# Mutating a nanobody against inducible T-cell costimulator

This site on inducible T-cell costimulator (ICOS) poses a mixed chemical problem. Phenylalanines and a proline-rich loop lie beside lysines and exposed backbone, so a binder has to cover a greasy surface without leaving polar groups stranded.

Target sequence: TGEIQGSANYEMFIFHNGGVQILCKYPDIVQQFKMQLLKGGQILCDLTKTKGSGNTVSIKSLKFCHSQLSNNSVSFFLYNLDHSHANYYFCNLSIFDPPPFKVTLTGGYLHIYESQLAAQGTENLYFQ

Starting nanobody: EVQLVESGGGLVQAGGSLRLSCVASGITYLSKYMAWYRQPPGNERDWVATIDGDETYYADSVKGRFTVSRDNAKNTLYLQMNSLEPEDTATYYCWDDDRQIWGQGTLVTVSS

Here is the predicted structure of the unmutated complex.
């Protein structure tokens, strides 16, 4: 993994071939919210979920990363890893619904190791 | 004592407009995150709009018709409601997130 802990349980950073998934959890009772991914204190990406027409979901993003919404998390995906990706990352949650509201920051430091950089190259080719 | 007091509610015909105010007393500033909620008669409290610093967010049912704004010098949060519909009938509450308090509410009734 991208962290020394090595635990399988719900770690914020999940390395995949070609990149890293940054997992931002929220309680599954939260219906409408804004999730921001901060890198070094700056907003890197965001996702806003609200109710749309006819019980549909409305998704909006002011600063986009590739993302995946599930019923208790937002994942942001970073590709083409290099050493500049090593930094502090925080998930800033703003809950619109249900009340009462709290903004919750969760975070950690993303370590970039040579093995993660090598894995994202053409090493997936049949002979490598 | 810190209080939020909503005003500006009343009876209005469909298609009309109202402007709600929420005045904070006992404090020198509104929190960065302020919001409006509403409770229709006999129903759950629903989210209406949020102002978070300079950014605004709206429930889909009010988007394009309602505008949330603030005047920090007056410690006042506003909700401009245009093109009102009978389904907008509710008691409207303001929320101050830093202080975790609700206002007392102001009733809006939209007649057809």
């Amino acid at each position: 993994t991208g962290e020394i802990q090595g635990s399988a349980n719900y770690e914020m950073f999940i390395f995949h071939n070609g990149g890293v998934q940054i997992l931002c959890k929220y309680p599954d009772i939260v219906q409408q919210f804004k999730m921001q991914l901060l890198k070094g204190g700056q907003i890197l990406c965001d996702l806003t979920k609200t109710k749309g027409s006819g019980n549909t979901v409305s998704i909006k993003s002011l600063k986009f990363c590739h993302s995946q919404l599930s019923n208790n998390s937002v994942s942001f995906f970073l590709y083409n890893l290099d050493h500049s990706h090593a930094n502090y990352y925080f998930c800033n949650l703003s809950i619109f619904d249900p009340p009462p509201f709290k903004v919750t920051l969760t975070g950690g430091y993303l370590h970039i190791y040579e093995s993660q950089l090598a894995a994202q190259g053409t090493e997936n080719l049949y002979f490598q | 004592e810190v209080q939020l007091v909503e005003s500006g509610g009343g009876l209005v015909q469909a298609g009309g407009s109202l402007r709600l105010s929420c005045v904070a007393s006992g404090i020198t500033y509104l929190s960065k995150y302020m919001a409006w909620y509403r409770q229709p008669p006999g129903n759950e409290r629903d989210w209406v709009a949020t102002i978070d610093g300079d950014e605004t967010y709206y429930a889909d049912s009010v988007k394009g018709r309602f505008t949330v704004s603030r005047d920090n010098a007056k410690n006042t949060l506003y909700l401009q409601m245009n093109s009102l519909e009978p389904e907008d009938t509710a008691t409207y509450y303001c929320w101050d997130d830093d202080r975790q308090i609700w206002g007392q509410g102001t009733l809006v009734t939209v007649s057809s």

All structures and binding effects here are computed, not measured. Numbering runs sequentially along each chain rather than following an antibody scheme.

Initially, binder Y33, W47, T50 and Y57 surround target F96, while binder Y37, W95 and W102 meet the target's P99–F101 loop. Each design is compared with its parent, the best design so far.

## Y57F

Y57F, in CDR2, is predicted to be deleterious. Phenylalanine still touches target F96 but lacks the hydroxyl for tyrosine's hydrogen bond to target K34. The pose shifts, and binder D52 also loses its salt bridge to K34. A new bridge from binder D60 to target K60 apparently cannot compensate.

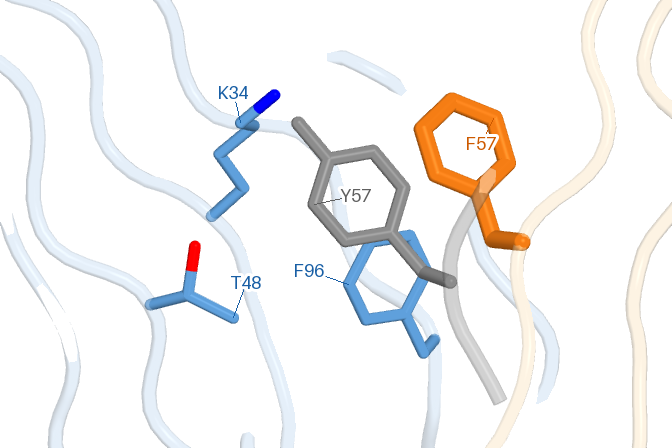
Y57F near target K34, T48 and F96, with the old side chain gray, the new one orange and target residues blue. Here and below, any dashes link polar atoms that lie close in one sampled model; the text counts only contacts that most of the models share.

## Y33L/Y57M/Q100N

Changing all three CDRs with Y33L/Y57M/Q100N is expected to reduce affinity sharply. No reliable complex emerges. In the parent, both tyrosines touch target F96 and make hydrogen bonds that leucine and methionine side chains cannot readily replace, although no single mutation can be blamed.

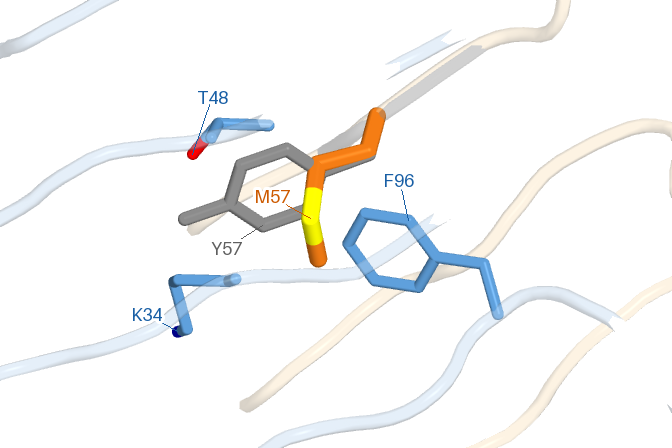
Y57M laid onto the parent's pose, with target K34, T48 and F96.

## Q100E

Q100E, in CDR3, is predicted to be beneficial and is carried forward. Glutamine only grazes target P100 and F101, whereas glutamate rests against P100. The binder shifts, gaining loop contacts and a salt bridge from its D46 to target K51 while giving up some packing by its W47 and T50. The benefit may reflect this repositioning.

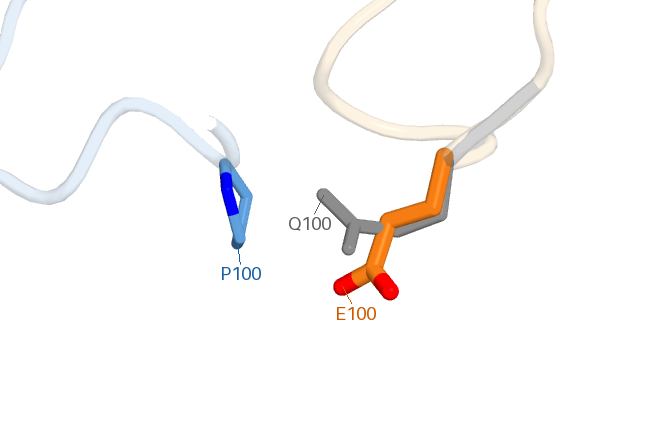
Q100E beside target P100, with the parent laid onto the new pose.

## D97T

The CDR3 mutation D97T is expected to enhance affinity, and it joins Q100E in the parent. Threonine keeps contact with target F101 but loses aspartate's backbone hydrogen bond there and its contact with target P100. The pose moves again: binder D46 loses its salt bridge, while binder Y37 reaches both loop residues and bonds to F101's backbone. Removing a charge beside this nonpolar loop plausibly helps.

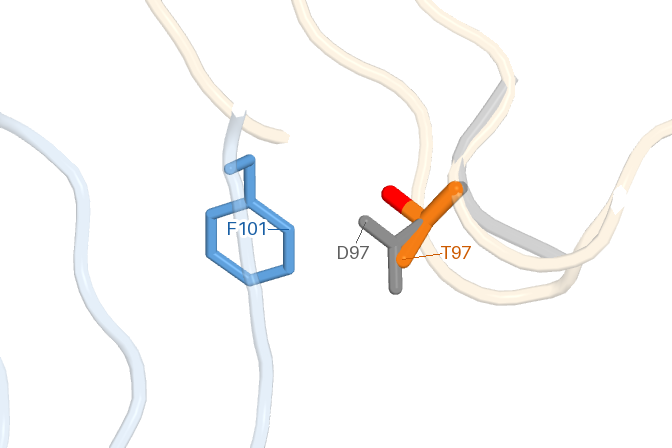
D97T beside target F101, with the parent laid onto the new pose.

## R99Y

R99Y is predicted to be neutral and is not kept. Neither side chain at this CDR3 position makes lasting contact with the target.

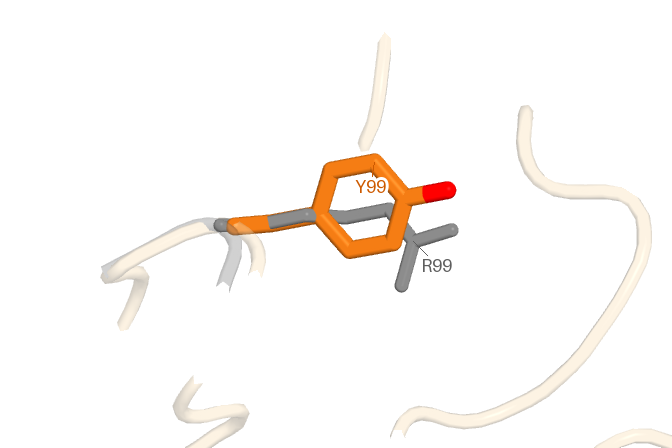
R99Y, with no target residue close enough to draw.

## T50D/Y57L/Y58F

A large drop in affinity is expected from T50D/Y57L/Y58F, all in CDR2. Leucine lies against target K34, T48 and F96 but forfeits the hydrogen bond to K34. Aspartate takes threonine's place against target F96 and F101, where burying a charge is probably costly. Binder position 58 loses only a glancing contact. The individual effects cannot be separated.

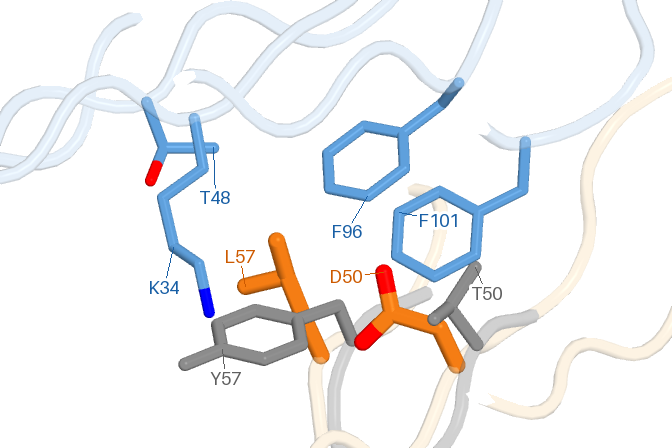
Y57L and T50D with target K34, T48, F96 and F101.

## Y57H/W95I/T97M

Y57H/W95I/T97M is predicted to be strongly deleterious, leaving the binding mode unresolved. It alters a partner of target K34 and two partners of target F101 at once. Losing binder W95, which covers the loop and bonds to its backbone, is one plausible cause.

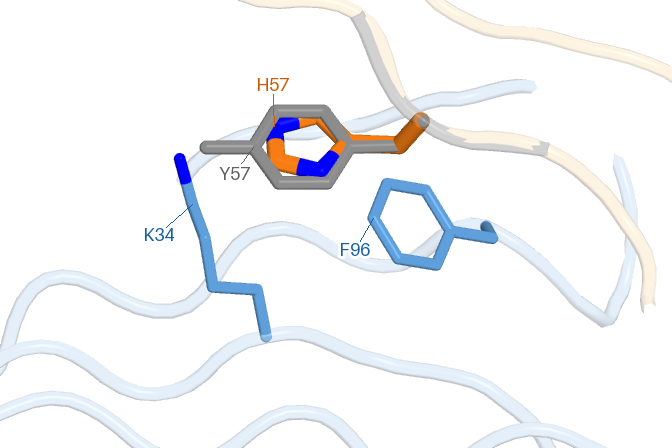
Y57H laid onto the parent's pose, with target K34 and F96.

## Y58E

Y58E is expected to leave affinity about the same, so the parent stands. This CDR2 tyrosine merely brushes target T50, and glutamate finds no steady partner.

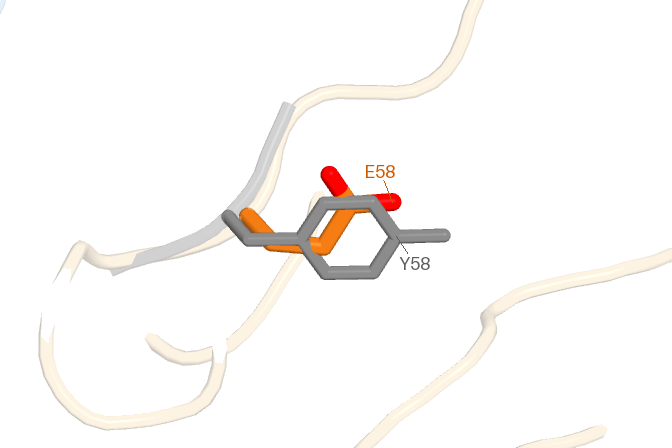
Y58E, with no target residue within drawing range.

## K32R/Y57N/R99Y

K32R/Y57N/R99Y is predicted to be beneficial and becomes the parent. Asparagine preserves the hydrogen bond to target K34 and the contact with target F96 using a smaller side chain. Binder E55 replaces binder D52 as K34's salt-bridge partner and also bonds to target Q36, while binder A35 takes over packing against target F101 from binder T97.

Binder positions 32 and 99 make no steady contact before or after. That makes Y57N a tempting explanation, but it is never tested alone.

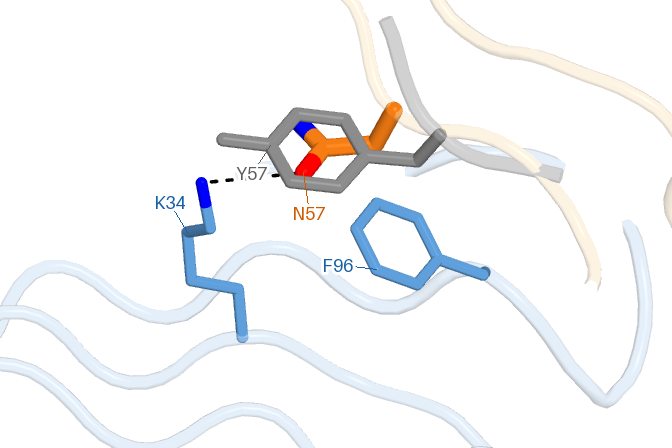
Y57N with target K34 and F96.

## Y33K/E55P/N57Y

Affinity is expected to fall steeply with Y33K/E55P/N57Y, which yields no dependable pose. Proline removes the carboxylate that engages target K34 and Q36 and may distort CDR2, while lysine replaces a ring lying on target F101 and V103. Earlier parents accommodate Y57, so that reversion seems an unlikely sole cause.

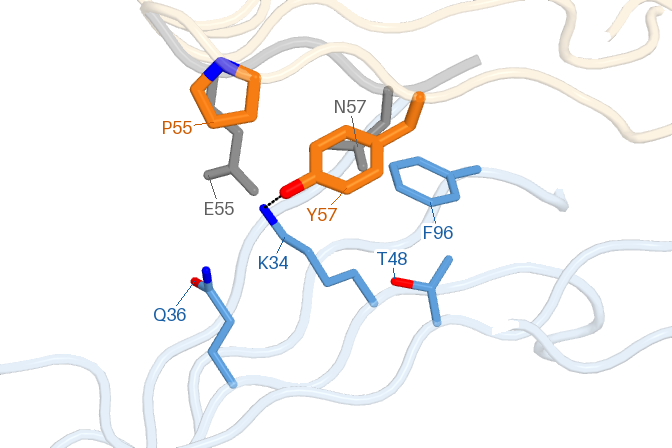
N57Y and E55P with target K34, Q36, T48 and F96.

## E100K

Despite reversing a charge, E100K is predicted to be neutral and is not adopted. In this parent, the glutamate no longer holds a target contact, and lysine makes none either. A position's importance can evidently change as the pose evolves.

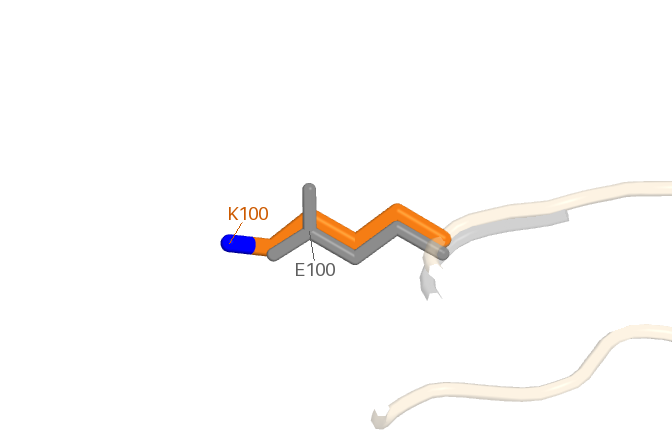
E100K, with no target residue near enough to show.

## D98S

D98S, in CDR3, is expected to have little effect on affinity and is set aside. Neither residue steadily touches the target. The bond from binder E55 to target Q36 disappears, suggesting that it is dispensable.

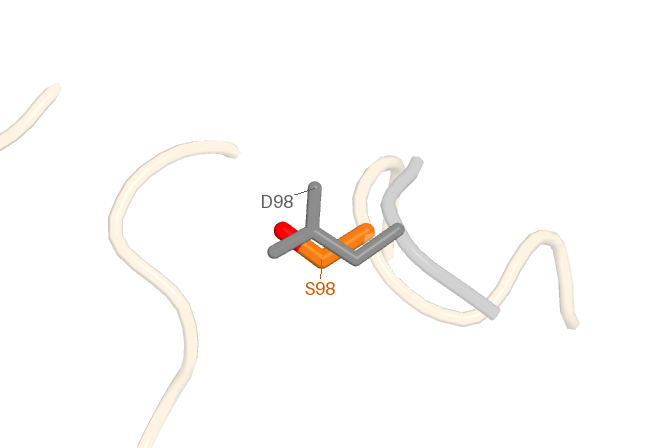
D98S, with no target residue close enough to draw.

## Y33S

The prediction for Y33S, in CDR1, is neutral, and tyrosine stays. Serine keeps contact with target F101 but no longer reaches target V103, so the ring appears optional in this pose.

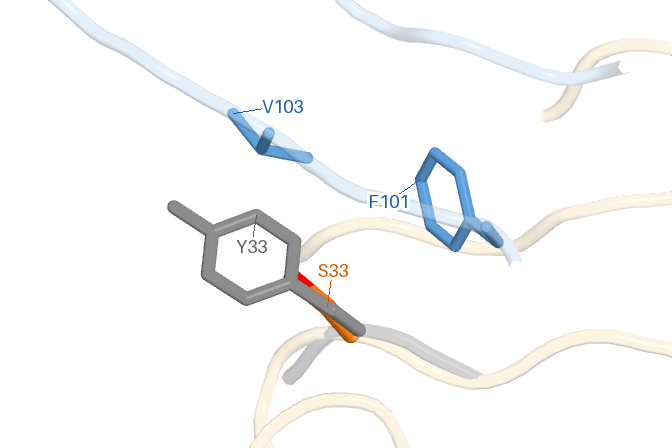
Y33S with target F101 and V103.

## W95F

W95F is predicted to be severely deleterious, and the binder cannot be placed with confidence. The CDR3 tryptophan spans target P100 and F101 and hydrogen-bonds to the latter's backbone. Phenylalanine is smaller and lacks the indole NH, so aromatic character alone seems insufficient.

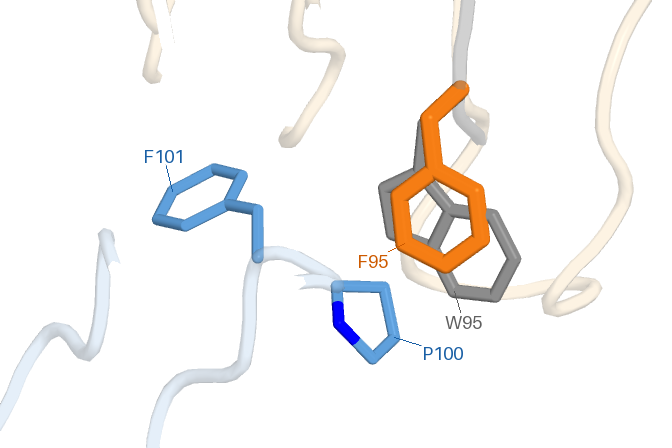
W95F laid onto the parent's pose, with target P100 and F101.

## T50I

The binder mutation T50I is expected to reduce affinity greatly. Like threonine, isoleucine touches target F96 and F101, so its own contacts do not explain the result. Its extra bulk may disturb neighbors: binder A35 loses contact with F101, binder T97 trades its bond to F101's backbone for packing, and binder E55 releases target Q36.

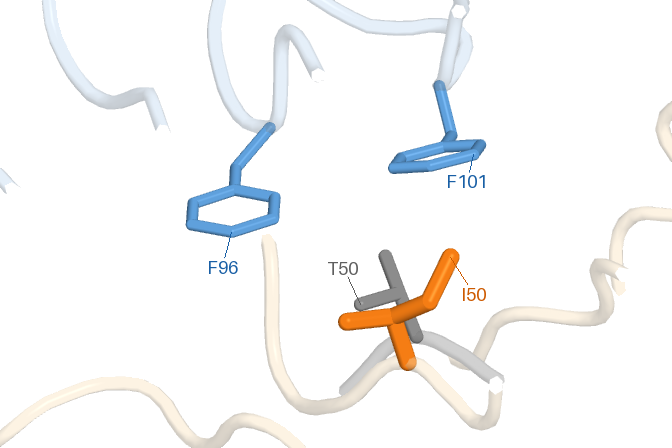
T50I with target F96 and F101.

## A35S

A35S, in CDR1, is predicted to be neutral and is not retained. Serine only skims target F101, which alanine packs against. Binder E55 and T97 lose the same hydrogen bonds as with T50I, so those losses alone are unlikely to explain that design's large penalty.

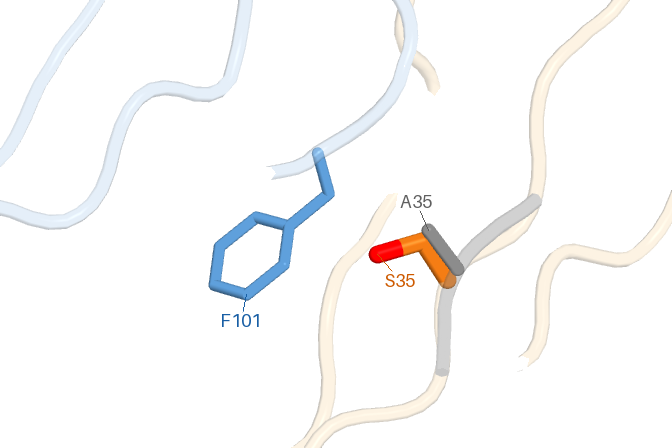
A35S beside target F101.

## Y33E/T50V/T97I

Together, Y33E/T50V/T97I are predicted to be deleterious. Isoleucine exchanges threonine's backbone hydrogen bond for packing on target F101, K102 and V103. Glutamate puts a charge beside F101, and valine keeps both phenylalanine contacts but lacks a hydroxyl. Any of these could contribute.

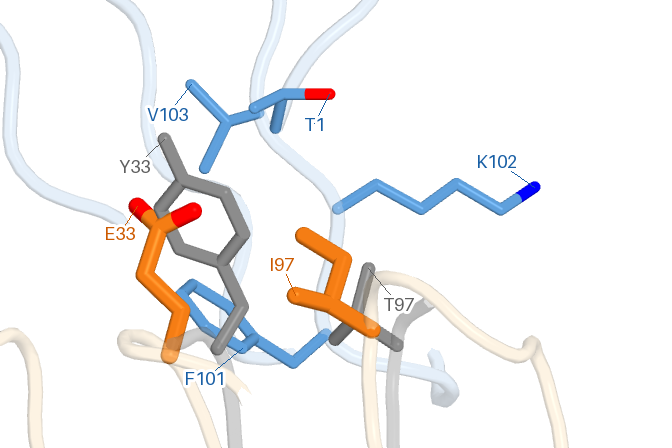
T97I and Y33E with target T1, F101, K102 and V103.

## T97F

T97F is expected to reduce affinity substantially. The ring reaches target G2, F101, K102 and V103, but the hydrogen bond to F101's backbone is lost, as is binder E55's bond to target Q36. Since A35S tolerates both losses, excess bulk is the likelier problem.

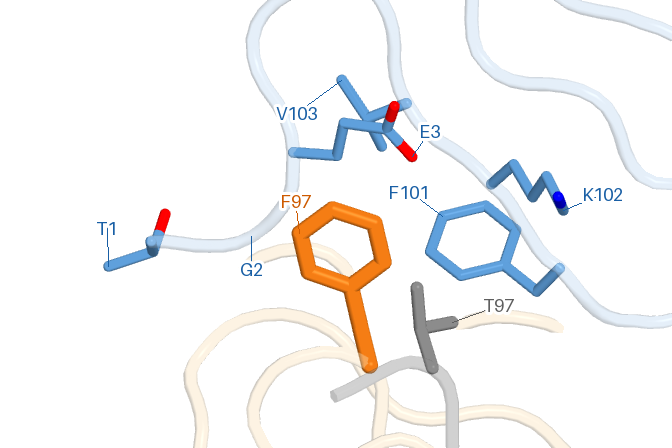
T97F with target T1, G2, E3, F101, K102 and V103.

## What this target wants from a binder

The best design carries K32R/Y57N/D97T/R99Y/Q100E. It is predicted to bind far better than the start, with a confidently modelled interface.

Final sequence: EVQLVESGGGLVQAGGSLRLSCVASGITYLSRYMAWYRQPPGNERDWVATIDGDETNYADSVKGRFTVSRDNAKNTLYLQMNSLEPEDTATYYCWDTDYEIWGQGTLVTVSS

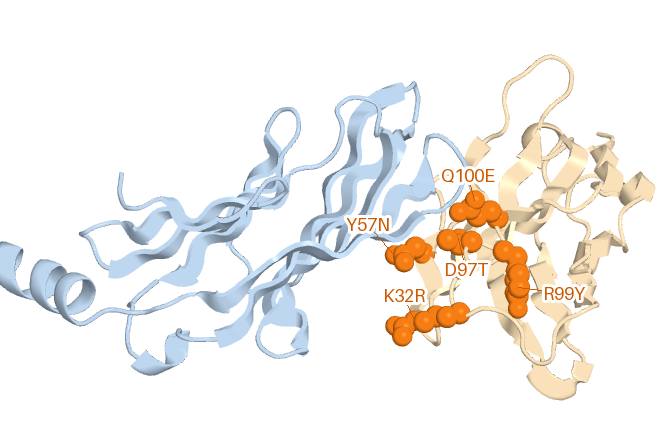
The final complex, with the target pale blue, the binder pale orange and side chains that differ from the start as orange spheres.

The predictions favor aromatic cover of target F96 and the P99–F101 loop by binder Y37, W47, W95 and W102, with Y37 and W95 also hydrogen-bonding to target backbone. Of these four, only W95 is probed by mutation. Beside the target phenylalanines, they favor small, uncharged, polar threonines at binder positions 50 and 97. Target K34 appears best served by a hydrogen-bonding side chain at binder position 57 and a nearby carboxylate such as binder E55.

Binder positions 33, 35, 58, 98 and 99 tolerate the single mutations tried, as does position 100 once it is out of contact. The predictions disfavor shrinking binder W95, placing bulkier hydrophobic residues at 50 or 97, and making 57 nonpolar, even when the replacement touches more of the target.